Q: The target is a bacterial methylated-DNA/protein-cysteine methyltransferase, a DNA repair protein.

Its sequence is: MNTFEKIYELVAKIPRGKVTTYKALATLSGTNPKVVGYALHVNKDPDSVPCHRVINSKGRISEGYAFGGPKIQQKMLEKEGVVFDKTGITNLKKFGYLI

The starting minibinder is: MNFSKFMNKEQQEALVEEVQKFKDKGGATRPEIISALFNIAGVPENDKPSREDLKLADDFVAALKAGKWDEVKEIIRSQIQ

A model of the two together, with the target as the first chain:
């Protein structure tokens, strides 16, 4: 199973209402966060591989990924029950998965 | 494709060698190409690629999948300072 397939398999397991990080995925798949980000960038099956549930290690949505920007990704996660503070940071102890 | 923005001379030379290895074995998969690019460029522990990183990566993958080995090597070499 190649590195991209490993990443997609891990992301597919993230439950609704939970998030993980590029760093956590990189560690678990034996690669680095930029490779993870690129794999998510070329993902052809967002219904099965919910890339919107991947954020940075500070608990913040990264720019340049979400459709329509970080506000759209944040709204998607808020609909799933993830809470962000005024600065756009979520509590990874509460909402993190595989961390 | 602007490699010198992301890589110093030694990294660009290493990337040329990786492209030659892909040519010698008759090709590479997208994961292999992307791993070579980002392993050589180095990565801050907590970052994902910027939009500029993604554009370079997309163009690099497209060129190598099209078999443009020597053209890509020439582009990289022309930027080495």
């Amino acid at each position: 199973m190649n590195t991209f397939e490993k990443i997609y398999e891990l992301v597919a397991k993230i439950p609704r209402g939970k998030v993980t990080t590029y760093k956590a995925l990189a560690t678990l798949s034996g690669t680095n966060p930029k490779v993870v980000g690129y794999a998510l960038h070329v993902n052809k099956d967002p219904d099965s591989v919910p890339c919107h549930r991947v954020i940075n290690s500070k608990g913040r949505i990264s720019e340049g990924y979400a459709f329509g920007g970080p506000k759209i990704q944040q709204k998607m996660l808020e609909k799933e029950g993830v809470v962000f503070d005024k600065t756009g940071i979520t509590n990874l102890k509460k909402f993190g998965y595989l961390i | 494709m602007n490699f010198s923005k992301f890589m110093n001379k030694e990294q660009q030379e290493a990337l040329v060698e990786e492209v030659q290895k892909f040519k010698d074995k008759g090709g590479a998969t997208r994961p292999e190409i992307i791993s070579a690019l980002f392993n050589i460029a180095g990565v801050p522990e907590n970052d994902k690629p910027s939009r500029e990183d993604l554009k370079l990566a997309d163009d690099f993958v497209a060129a190598l999948k099209a078999g443009k080995w020597d053209e890509v090597k020439e582009i990289i070499r022309s930027q080495i300072q």

Where do they meet?

A: All structures and outcomes here are computed predictions, not measurements. The binder's second and third helices cover target F4, V35 and Y38, with K34 and H41 alongside. The loop between those helices reaches target Y22, S62 and E63. Each design is compared with the parent, the best design so far.

Q: In binder helix 2, R30 rests against target F4 and Y38, and F38 against target K34, V35 and Y38. What does R30I+F38N do?

A: Predicted binding is greatly reduced, and the model cannot place the binder reliably. Losing an aromatic ring over a hydrophobic patch could explain this, but the design does not separate the two mutations.

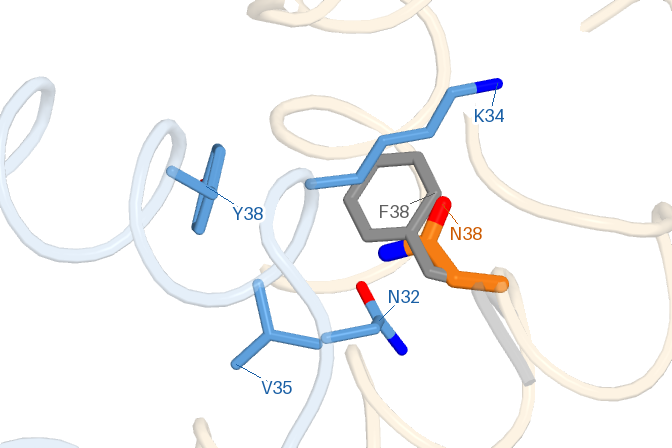
F38N beside target N32, K34, V35 and Y38, with the old side chain gray, the new one orange and target residues blue. In every panel, a dashed line is a polar contact in that particular model; a bond that most other predictions lack is treated as absent in the text.

Q: Binder loop residue D47 only grazes target P33 and K34. What about D47R?

A: It is predicted to be strongly deleterious. No dependable pose emerges. A long, positive side chain may be repelled by target K34.

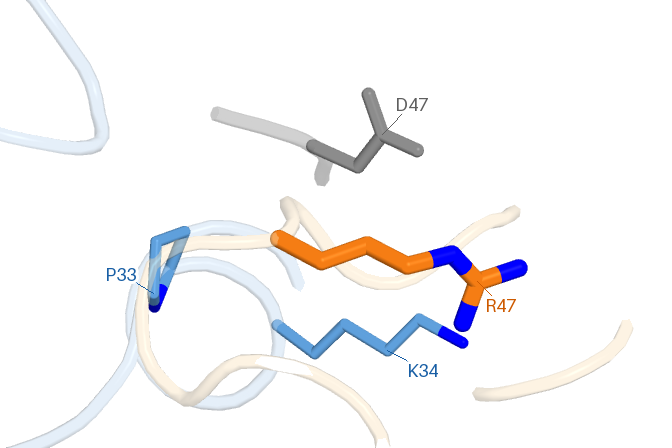
D47R laid onto the parent's pose, near target P33 and K34.

Q: Binder E45, also in the loop, makes no lasting target contact. How does E45T fare?

A: Predicted binding is essentially unchanged. Threonine also stays free of the target, although binder D47 gains a hydrogen bond to target S62. The mutation is not kept.

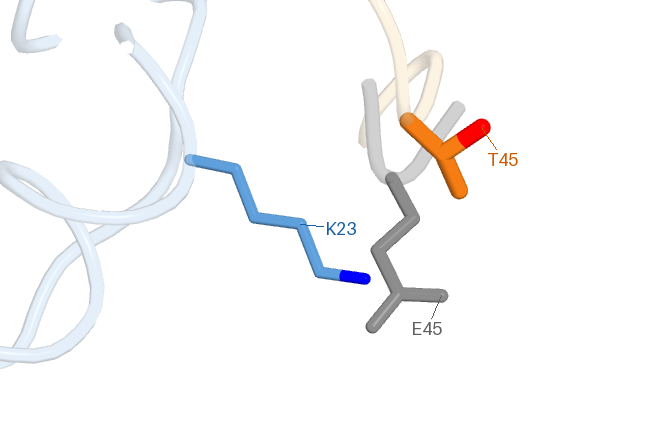
E45T, shown with target K23.

Q: And E45W, at that same position?

A: This design is less likely to bind, by the model. Tryptophan finds no steady partner either, so the contacts do not explain the loss.

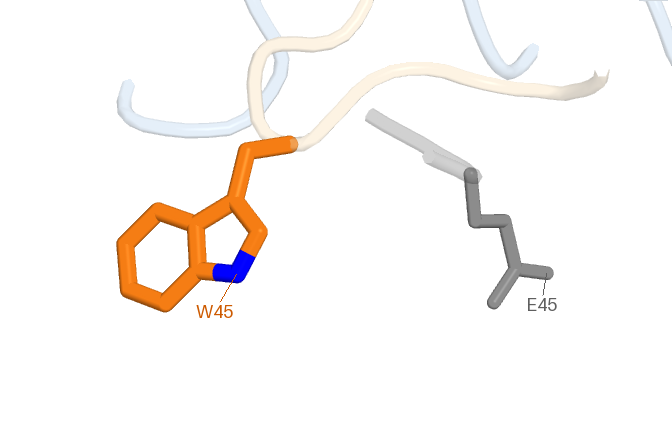
E45W, with the parent laid onto the new pose and no target residue close enough to draw.

Q: What if F38M replaces the binder ring lying on target K34, V35 and Y38?

A: Predicted binding is sharply reduced. Methionine still touches target K34 and V35 but misses Y38. A flexible chain seems a poor substitute for a broad, rigid ring, even when it is hydrophobic.

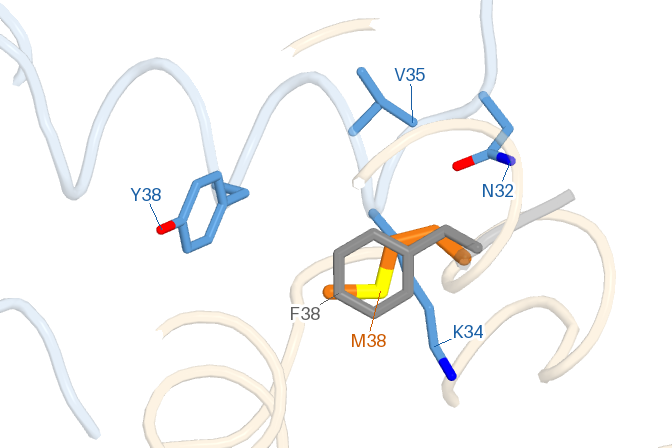
F38M beside target N32, K34, V35 and Y38.

Q: F38D puts an acid on that patch, near target K34. What follows?

A: It is predicted to be highly deleterious, with no trustworthy pose. Burying a charge against target V35 and Y38 probably costs more than the lysine's attraction could repay.

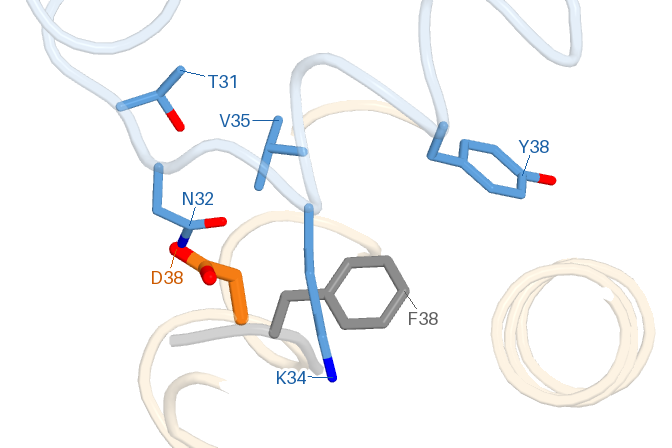
F38D laid onto the parent's pose, near target T31, N32, K34, V35 and Y38.

Q: And a branched hydrophobic residue there, F38V?

A: The model finds it far less likely to bind and settles on no clear arrangement. Valine is presumably too short to fill the ring's space. The starting design remains the parent.

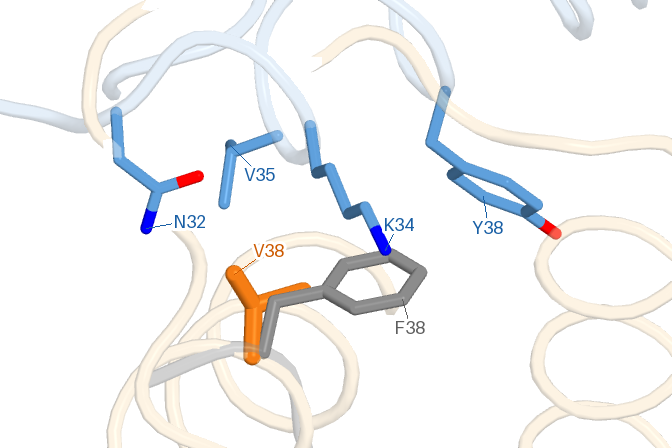
F38V with target N32, K34, V35 and Y38.

Q: Binder loop residue N46 brushes target N56. What does N46H change?

A: It is predicted to be neutral and is not retained. Histidine leans on target S57, a contact that apparently adds little.

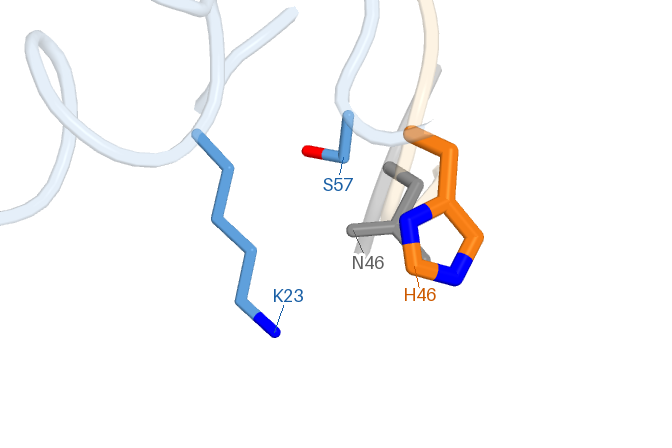
N46H near target K23 and S57.

Q: Binder K48, in the loop, lies against target Y22 and S62 and hydrogen-bonds to the E63 backbone. How does K48V do?

A: Predicted binding is improved, and this design becomes the parent. Valine keeps only the contact with target Y22. Removing a long, positive side chain near target K34 may outweigh the lost hydrogen bond.

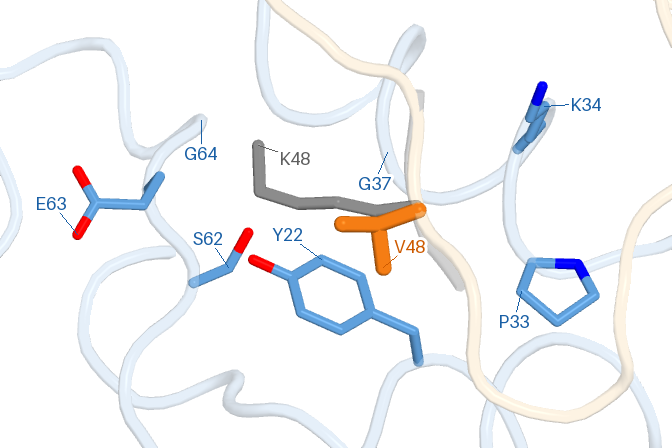
K48V among target residues including Y22, K34, S62 and E63.

Q: In this parent, binder loop residue P44 has no stable contact, while D53 in helix 3 forms a salt bridge with target K34. What about P44G+D53E?

A: The pair is predicted to be beneficial, and both carry forward. E53 keeps the salt bridge and G44 stays unengaged. Binder D47 now touches target N56 and hydrogen-bonds to S57, while binder V43 leaves target K34. Glycine may let the loop resettle, or glutamate's reach may help, but neither can be credited alone.

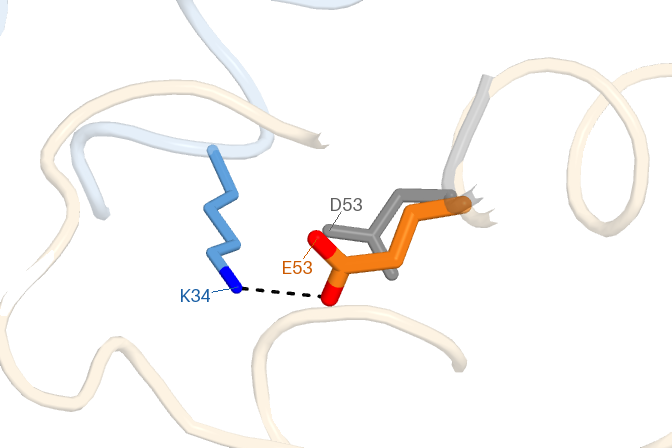
D53E beside target K34.

Q: Binder I34, in helix 2, sits on target F4, V35 and Y38. What happens with I34V?

A: Predicted binding is about unchanged, so the parent keeps isoleucine. Valine reaches the same residues, and binder V43 regains target K34. This spot seems to tolerate a slightly smaller hydrophobic side chain.

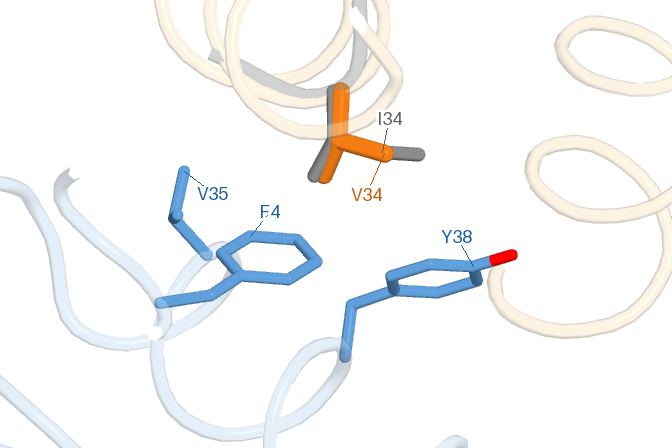
I34V against target F4, V35 and Y38.

Q: Binder F38 now covers target K34 and V35, with its backbone hydrogen-bonded to N32. Binder loop residue V43 touches target N32 and P33. What does F38T+V43Q do?

A: Predicted binding is greatly reduced. Both new residues hydrogen-bond to target N32, and Q43 also bonds to the K34 backbone. However, T38 misses target V35, and binder R30 and D58 stop packing against target Y38. Losing the ring is the likely cause, given the other F38 variants, though V43Q may contribute.

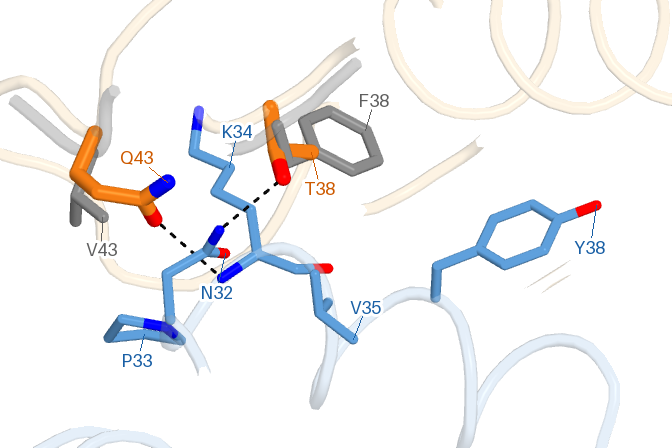
F38T+V43Q with target N32, P33, K34, V35 and Y38.

Q: What about V43D alone, where valine meets target N32 and P33?

A: It is predicted to be deleterious and is dropped. Aspartate holds no steady contact, perhaps because its charge favors water over the nonpolar ring of target P33.

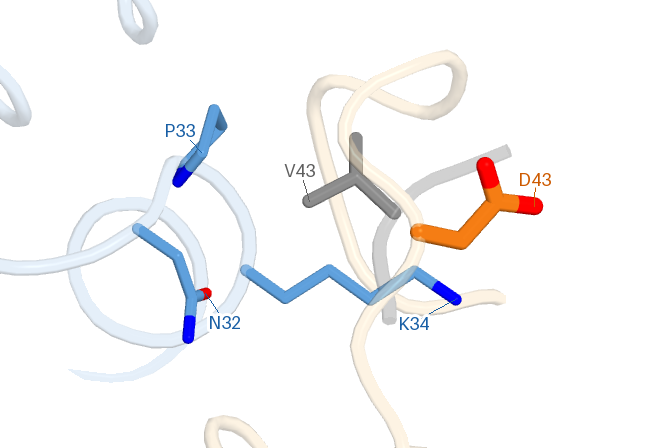
V43D near target N32, P33 and K34.

Q: Binder V48 currently rests on target Y22, S62 and Y65. How does V48D compare?

A: This design is more likely to bind, by the model, and becomes the parent. Aspartate stays against target Y22 and hydrogen-bonds to N56 and S62. Binder N46 gains a hydrogen bond to target K58, and binder D47 to the backbone of target Y22 and K23. Binder N39 and V43 lose target N32, and binder E53 no longer packs against target K34, though their salt bridge remains. A short hydrogen-bond acceptor appears to seat the loop on this polar surface.

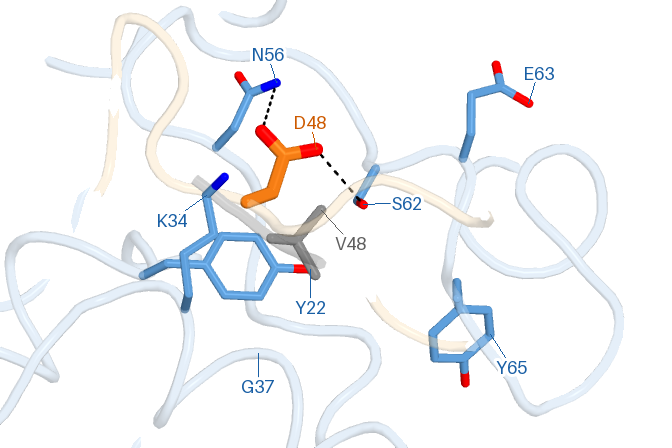
V48D among target residues including Y22, N56, S62 and Y65.

Q: Binder R30 lies on target F4 and Y38, while R51 in helix 3 touches target E63 and hydrogen-bonds to its backbone. What about R30N+R51K?

A: The pair is predicted to be neutral and is not kept. N30 only skims target F4, K51 touches E63 without the hydrogen bond, and binder D58 loses its packing on target Y38. Neither arginine seems essential in this parent.

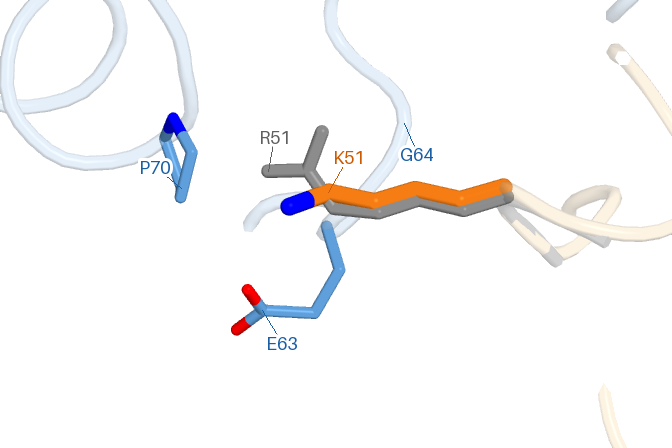
R51K near target E63, G64 and P70.

Q: Binder loop residue P49 nestles against target K34 and G37. What does P49K do?

A: Predicted binding is reduced, so proline stays. Lysine makes no lasting contact, and the surrounding hydrogen bonds shift: binder N39, G44 and E45 gain bonds, while V43, N46 and D47 lose theirs to target K34, K58 and Y22, respectively. Proline probably supplies both a snug fit and loop rigidity.

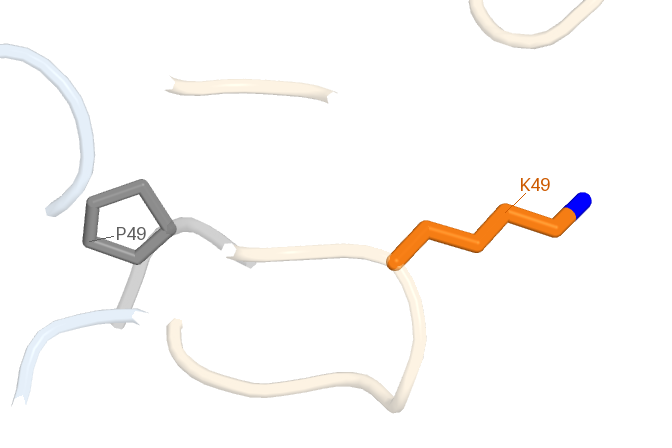
P49K, with the parent laid onto the new pose and no target residue near enough to show.

Q: Which design is best overall?

A: The one carrying P44G+K48D+D53E relative to the start. Its predicted binding is greatly improved, and its interface is modelled with confidence.

Its sequence is: MNFSKFMNKEQQEALVEEVQKFKDKGGATRPEIISALFNIAGVGENDDPSREELKLADDFVAALKAGKWDEVKEIIRSQIQ

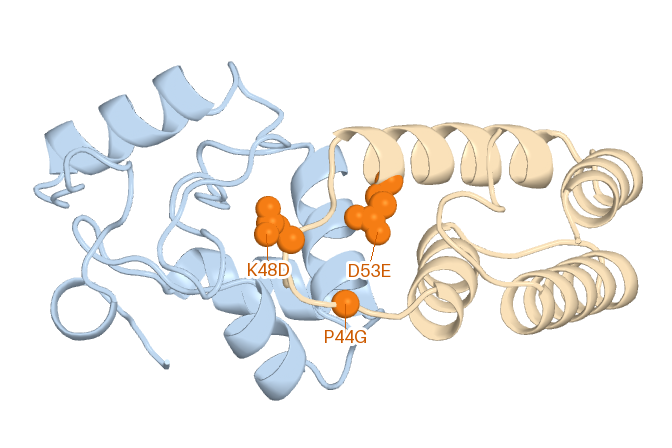
The final complex, with the target pale blue, the binder pale orange and the P44G+K48D+D53E positions as orange spheres.

Q: What does this target want from a binder?

A: The predictions favor hydrophobic cover over target F4, V35 and Y38, with phenylalanine at binder position 38 and isoleucine or valine at 34. In helix 3, an acid at 53 pairs with target K34. Binder L54, A57 and D58 also meet target Y38, though no design varies them.

In the binder loop, they favor valine at 43, proline at 49, and aspartates at 47 and 48 that hydrogen-bond around target Y22, N56, S57 and S62. Glycine at 44 is supported only together with E53. They disfavor smaller or nonaromatic residues at 38, positive charges at 47 through 49, aspartate at 43 and tryptophan at 45.